The target is an HTH arsR-type domain-containing protein from a Thermoprotei archaeon.

Target sequence: MPEKILSVTEALRNPRRRLIVSYLIERLEVPFSKLARELNMSAGTLYNHLAILLRVGLINMYRKRGRVFVRINEELLINKRVNKCVSSV

Starting nanobody, numbered sequentially along its chain: QVQLQESGGGTVQPGGSLKLSCSAAPEISNSIGAFGWFRQAPGQEREFVAGIVWDIRITYYADSVKGRFTISRDNAMNAVYLQMNSVKAEDTAVYYCAASRGVLRPSRERSYDYWGQGTQVTVSS

Co-folded model of the target and the binder:
């Protein structure tokens, strides 16, 4: 397995990613620019964290009328045990 | 049948501490995505106190309790706790445990599917 494969648990060890997810769970969907302002992050920093959250499936990103939106993937949190990891490697 | 059971209520002096507990009946425990604590003082609307998203342990607090109260879970006991420190007279209320099959908007009363009967907390000299 490549060293860069992240689980939800690993992605959420970072305090800034926990803050992003915490905010999105309460708000559901937020424009990227608002998320950056509310969490006091540069756009570059926020983008790097969102890329990790997107890869592990905790969020979705999409465009509406030229604006980028970030949305929590609530189904992952309901239907899967994010802390349960059975190592077979 | 009782699906959520609170315990630990009582009388405490201002500045003191109290720990509330809530346990979920086995029939619902595997379906719970989030827990919350709410409170209602006489003549007041029920208000959010604290919430926790079970699997990822992300927590939420009302501004009035931040830094004083801590919500936590015990996975083995299927229980959630509210540690109340530095209590004030304004904390006097009936405290309700609530549980949701979902995880979204844990500060909203309507997010919760199950409710306990409540436990009284009284802060007095």
């Amino acid at each position: 397995m490549p060293e860069k494969i992240l689980s939800v648990t690993e992605a959420l060890r970072n305090p800034r990613r926990r803050l992003i997810v915490s905010y999105l769970i309460e708000r559901l969907e937020v424009p990227f620019s608002k998320l950056a302002r509310e969490l006091n992050m540069s756009a570059g920093t926020l983008y790097n964290h969102l890329a990790i959250l997107l890869r592990v499936g905790l969020i979705n990103m999409y465009r509406k009328r030229g604006r980028v939106f970030v949305r929590i993937n609530e189904e992952l949190l309901i239907n899967k045990r994010v802390n349960k990891c059975v190592s077979s490697v | 049948q009782v699906q959520l059971q609170e315990s630990g209520g009582g009388t405490v002096q201002p500045g003191g501490s109290l720990k509330l507990s809530c346990s979920a009946a086995p029939e619902i425990s595997n379906s719970i995505g989030a827990f919350g604590w709410f409170r209602q003082a006489p003549g007041q609307e029920r208000e959010f106190v604290a919430g926790i998203v079970w699997d990822i342990r992300i927590t939420y607090y009302a501004d009035s309790v931040k830094g004083r109260f801590t919500i936590s879970r015990d996975n083995a006991m299927n229980a959630v706790y509210l540690q109340m420190n530095s209590v004030k007279a304004e904390d006097t209320a009936v405290y309700y445990c609530a549980a949701s099959r979902g995880v979204l908007r844990p500060s909203r009363e309507r997010s919760y599917d199950y409710w306990g009967q409540g436990t009284q907390v009284t802060v007095s000299s």

All structures here are computed, and every change in binding is a prediction rather than a measurement.

What does Ile58Leu + Gly102Ser, in the binder's CDR2 and CDR3, do to the starting design?

Result: Predicted affinity decreases. Ile58 rests against the target's Val21 and Ser22, while Gly102 grazes its Ile78. The variant has no reliable pose, so either reshaping the first side chain or enlarging the second could be responsible.

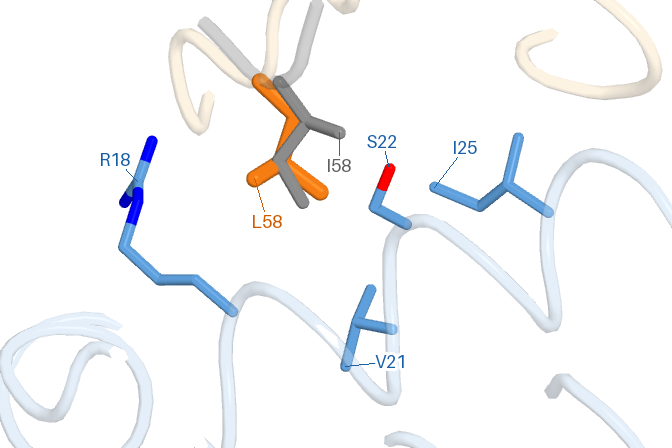
Ile58Leu near the target's Val21 and Ser22, with the old side chain gray, the new one orange and target residues blue, as in all close-ups. Throughout, dashed lines are the polar contacts of just the one model drawn; only those that persist from model to model count as bonds in the text.

What about reversing a CDR3 charge with Arg105Glu?

Result: The variant is expected to be a much weaker binder. Arg105 forms a backbone-to-backbone hydrogen bond with the target's Ile25 and lies against its Leu28. Glutamate may be repelled by the target's nearby Glu26, though no dependable pose emerges to confirm this.

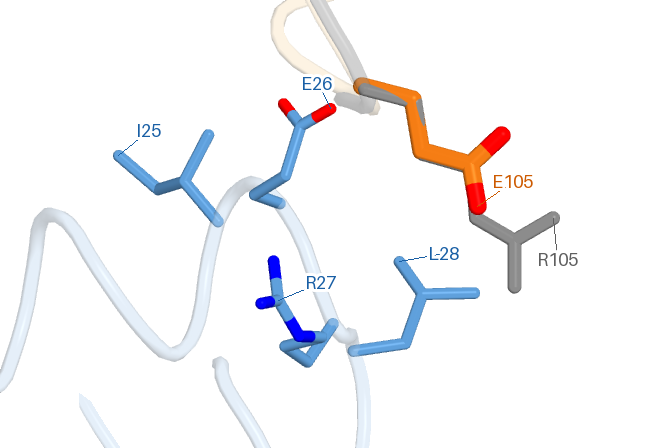
Arg105Glu, laid onto the earlier pose, near the target's Ile25, Glu26 and Leu28.

How does Ile58Thr + Leu104Lys + Arg105Trp + Ser107Asn fare, across CDR2 and CDR3?

Result: Predicted affinity falls sharply, and docking becomes uncertain. Leu104 had packed against the target's Leu28 and Glu74, and Ser107 had hydrogen-bonded to its Glu26. Making positions 58 and 104 more polar may spoil their packing, but no mutation is isolated.

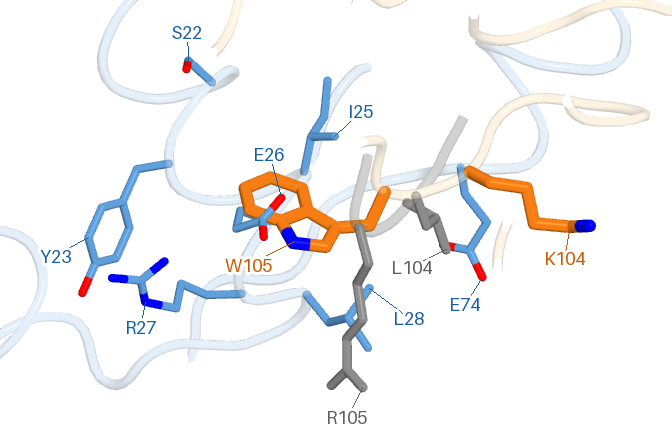
Arg105Trp and Leu104Lys, laid onto the earlier pose, near the target's Ile25, Leu28 and Glu74.

What happens with Gly33Asn in CDR1?

Result: This variant is predicted to bind far more tightly, and becomes the best design so far. Glycine makes no steady contact, whereas asparagine packs against the target's Ile78. Adding a side chain probably extends the interface onto a hydrophobic loop-side residue without disturbing the rest.

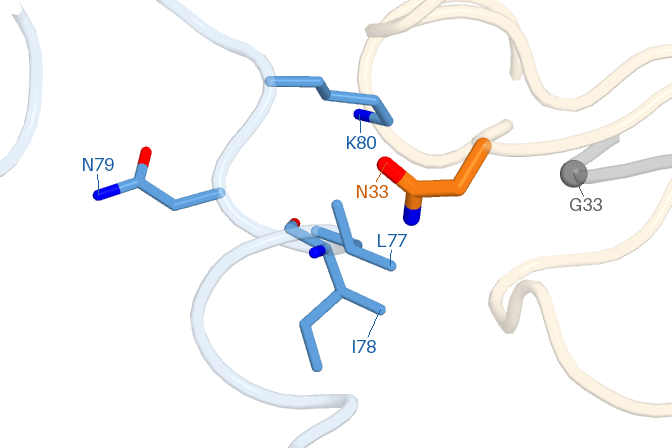
Gly33Asn near the target's Leu77 and Ile78.

With Asn33 in place, what does Ile56Leu + Arg57Ile do in CDR2?

Result: A weaker binder is expected. Leu56 still touches the target's Leu12 and Leu77, and both positions keep their backbone hydrogen bonds to its Arg18. However, the binder's Val53 loses contact with the target's Ile25, suggesting a subtly poorer fit of the loop.

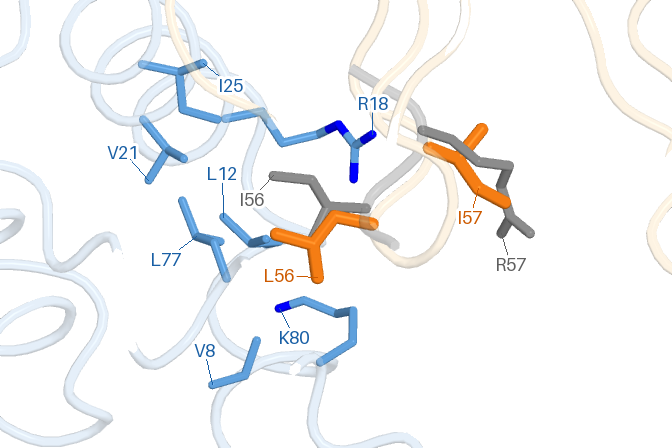
Ile56Leu and Arg57Ile near the target's Leu12, Arg18 and Leu77.

And if CDR3 takes Gly102Asp + Ser107Asp?

Result: Predicted affinity decreases steeply, with no trustworthy pose. In the best design so far, Gly102 brushes the target's Glu74 and Ser107 hydrogen-bonds to its Glu26. Each aspartate would therefore sit near another acid, making repulsion a plausible cause.

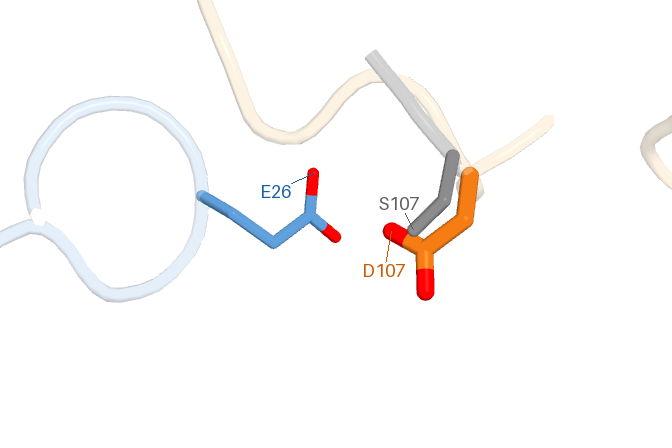
Ser107Asp, laid onto the earlier pose, near the target's Glu26.

How does CDR3 respond to Arg105Tyr + Pro106Gly?

Result: The variant is predicted to bind much more weakly and cannot be placed reliably. Pro106 had rested on the target's Ile25 and Glu26. Glycine removes that ring and may loosen the neighbouring backbone hydrogen bond, although tyrosine could also be at fault.

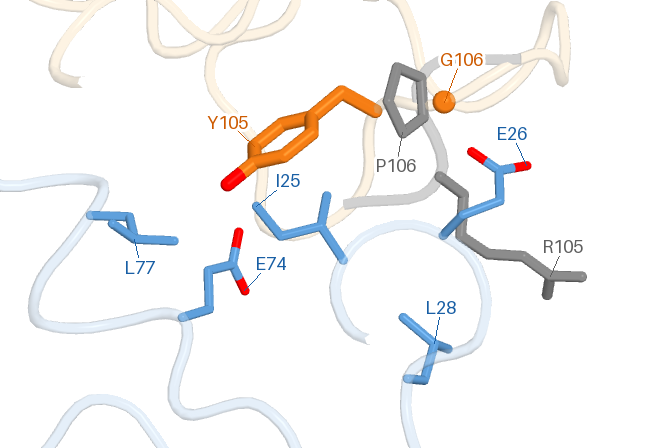
Arg105Tyr and Pro106Gly, laid onto the earlier pose, near the target's Ile25, Glu26 and Leu28.

What comes of changing all three CDRs with Ser29Ile + Ile32Leu + Val53Ser + Pro106Leu?

Result: Predicted affinity drops a long way, and the pose is uncertain. The binder's Ser29 and Ile32 had no steady contacts, but Val53 and Pro106 both met the target's Ile25. Disturbing that hydrophobic packing is the likelier explanation.

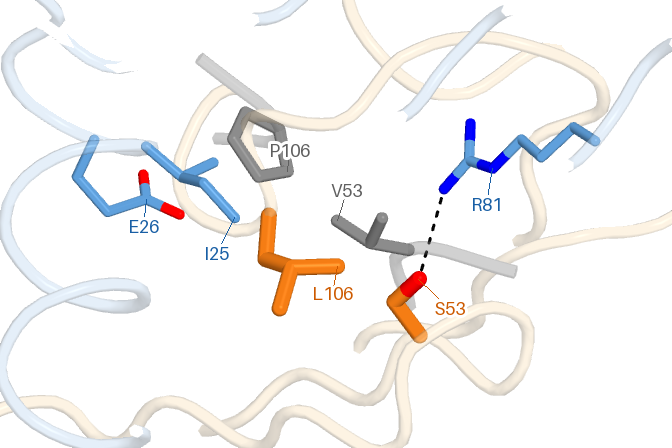
Pro106Leu and Val53Ser near the target's Ile25 and Glu26.

What is the effect of Asp55Ser + Ser107Arg, in CDR2 and CDR3?

Result: Predicted affinity increases, making this the best design so far. Arg107 replaces serine's hydrogen bonds with packing and a salt bridge to the target's Glu26, while Ser55 only skims its Leu77. The binder's Tyr60 gains contact with Glu26 as Pro106 loses it, and Ile56 gives up its hydrogen bond to the target's Arg18. The charge pairing is an appealing explanation, but removing Asp55 may contribute too.

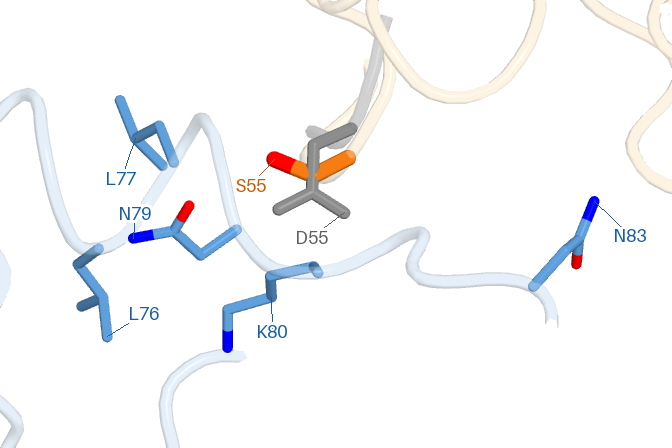
Asp55Ser near the target's Leu77 and Asn79.

Building on that design, what does Val103Trp do in CDR3?

Result: It is expected to be a far weaker binder. Val103 packs on the target's Leu77 and hydrogen-bonds through its backbone to Glu74. Tryptophan touches the target's Ile25, Ile72, Glu74 and Leu77, but that hydrogen bond disappears. The bulky ring may displace the loop, so wider contact need not mean a better fit.

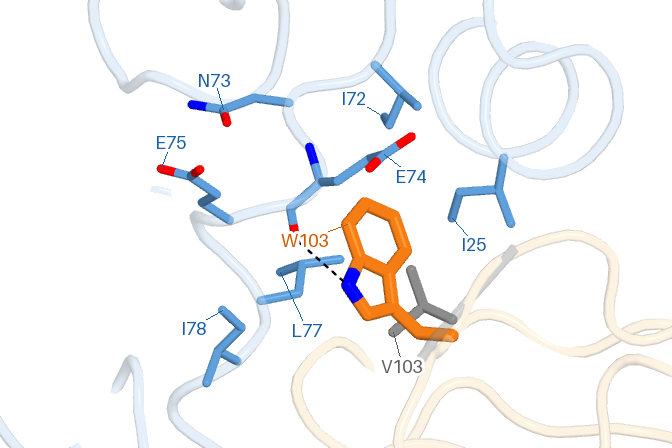
Val103Trp near the target's Ile25, Ile72, Glu74 and Leu77.

What about Asn30Asp + Arg105Phe, in CDR1 and CDR3?

Result: Predicted affinity is greatly reduced. The pose shifts, and Phe105 lies against the target's Glu74 and Leu77 instead of Leu28, without the backbone hydrogen bond to Ile25. Position 30 also loses its faint contact with the target's Arg81. The lost backbone pairing probably matters more.

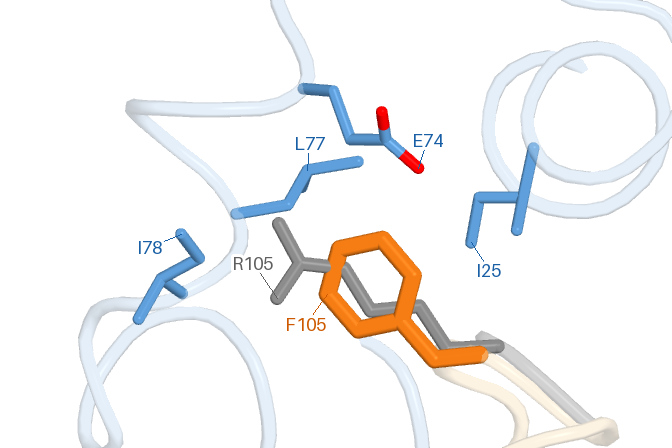
Arg105Phe, with the old binder laid onto the new pose, near the target's Ile25, Glu74 and Leu77.

How does Arg105Pro fare at the same CDR3 position?

Result: Much weaker binding is predicted. Pro105 hardly reaches the target's Ile25 and Glu26, the backbone hydrogen bond is gone, and the binder's Pro106 also leaves Ile25. Proline has no backbone NH to donate and restricts the chain's shape, either of which could break the pairing.

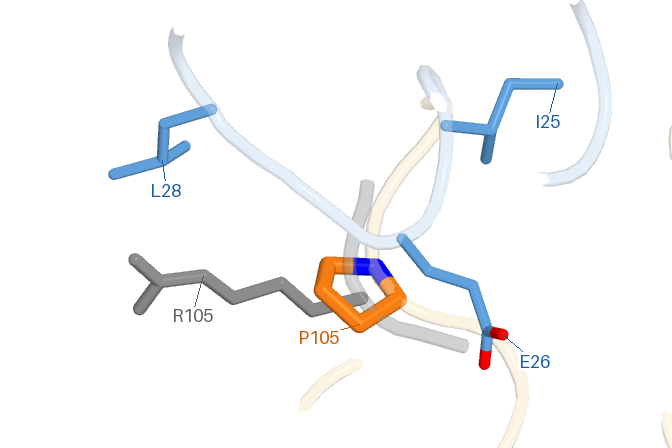
Arg105Pro near the target's Ile25, Glu26 and Leu28.

What does Ser29Ile + Asn30Asp do in CDR1?

Result: Predicted affinity is essentially unchanged, and the mutations are not kept. Both positions lose marginal contacts with the target's Arg81, while the binder's Asn33 gains a hydrogen bond to the backbone of Ile78. This edge seems tolerant, which points to Phe105 as the trouble in Asn30Asp + Arg105Phe.

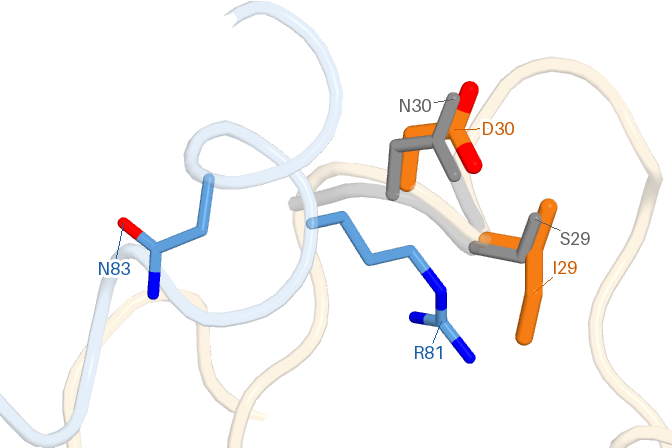
Asn30Asp and Ser29Ile near the target's Arg81 and Asn83.

What happens with Asn30Asp + Arg57Gly + Arg105Phe + Arg110Glu, spanning all three CDRs?

Result: The variant is expected to be a stronger binder and becomes the best design so far. Phe105 now keeps the backbone hydrogen bond to the target's Ile25 and packs on its Glu26 and Arg27. The binder's Ser55 gains a hydrogen bond to the backbone of the target's Leu77, and Asp30 grazes its Lys80.

Only Arg57Gly and Arg110Glu separate this variant from Asn30Asp + Arg105Phe, yet neither position has a steady target contact before or after. They may act through loop shape or overall charge; the contacts do not settle it.

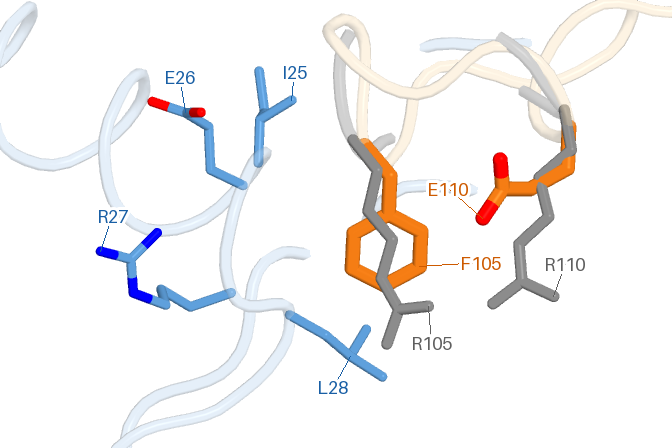
Arg105Phe and Arg110Glu near the target's Ile25, Glu26 and Arg27.

From there, what does Ile58Trp + Val103Tyr do in CDR2 and CDR3?

Result: Predicted affinity plunges, and no reliable pose remains. Ile58 had fitted against the target's Val21 and Ser22, and Val103 against its Glu74 and Leu77. Large rings may crowd both sites, consistent with Val103Trp.

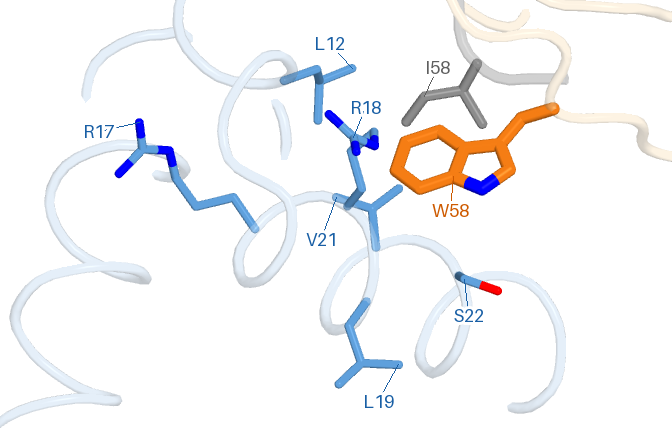
Ile58Trp near the target's Arg18, Val21 and Ser22.

How does Asn33Asp + Ser55Lys + Ile56Val + Phe105Tyr fare, across the three CDRs?

Result: The variant is predicted to bind far more weakly, with its placement uncertain. It brings charges beside the target's hydrophobic Ile78 and Leu77, shortens the side chain covering its Leu12, and adds a hydroxyl to the ring on its Glu26 and Arg27. Any of these could contribute.

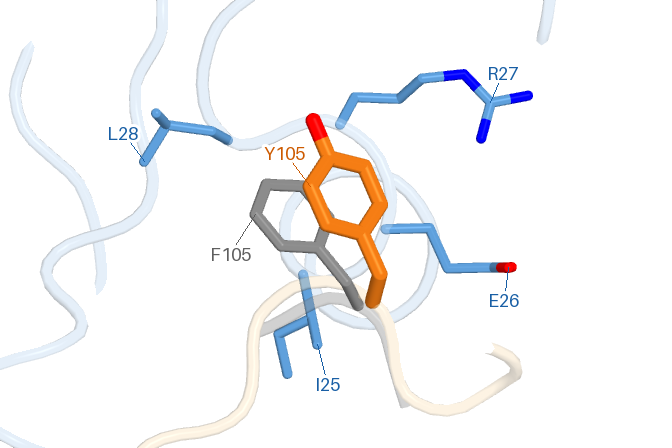
Phe105Tyr, laid onto the earlier pose, near the target's Ile25, Glu26 and Arg27.

And what about Asp30Asn + Val103Leu + Phe105Pro + Arg107Ser, in CDR1 and CDR3?

Result: A much weaker binder is expected, without a dependable pose. Serine cannot keep the salt bridge to the target's Glu26, leucine adds bulk beside its Leu77, and proline at 105 was already costly alone. Their individual shares are unknown.

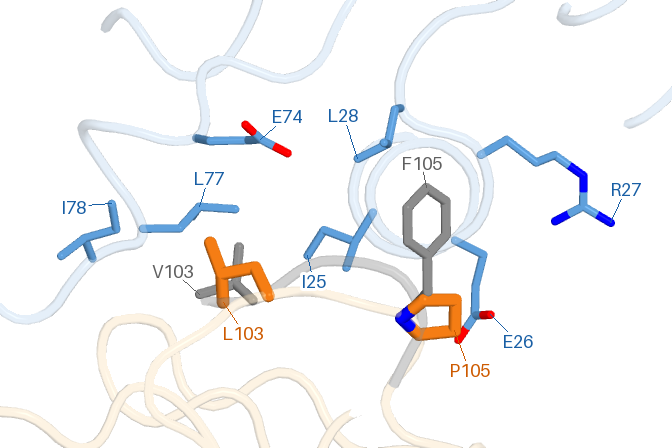
Val103Leu and Phe105Pro near the target's Ile25, Glu26, Glu74 and Leu77.

The best design overall carries Asn30Asp + Gly33Asn + Asp55Ser + Arg57Gly + Arg105Phe + Ser107Arg + Arg110Glu. Its interface is modelled with confidence, and it is predicted to bind far more tightly than the starting nanobody.

Final sequence: QVQLQESGGGTVQPGGSLKLSCSAAPEISDSINAFGWFRQAPGQEREFVAGIVWSIGITYYADSVKGRFTISRDNAMNAVYLQMNSVKAEDTAVYYCAASRGVLFPRREESYDYWGQGTQVTVSS

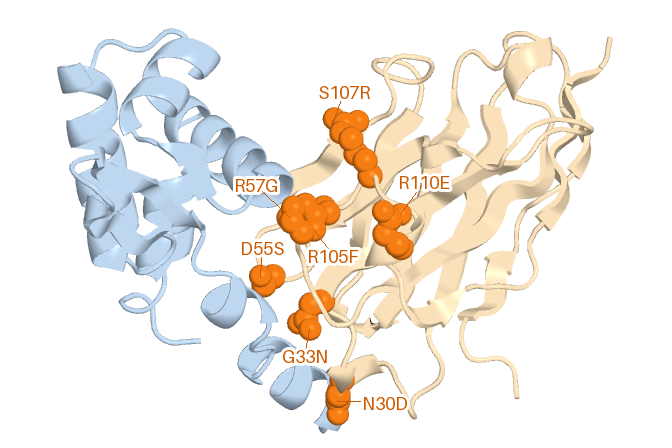
The final complex, with the target pale blue, the binder pale orange and side chains that differ from the start as orange spheres.

For this largely helical target surface, the predictions favor compact hydrophobic side chains: the binder's Val53 and Pro106 on the target's Ile25, Ile56 on Leu12 and Leu77, Ile58 on Val21 and Ser22, Val103 on Glu74 and Leu77, and Leu104 on Ile25, Leu28 and Glu74. The binder's Tyr60, never varied, adds packing and hydrogen bonds to the target's Ser22.

They also favor Asn33 against the target's Ile78, the clearest single gain, and the combination of a small polar Ser55 beside Leu77 with a positive Arg107 facing Glu26. Position 105 should preserve its backbone hydrogen bond to the target's Ile25, which arginine does and phenylalanine does only alongside Gly57 and Glu110. The things to avoid are proline at 105, large rings at 103 and, probably, acidic side chains near the target's Glu26 and Glu74.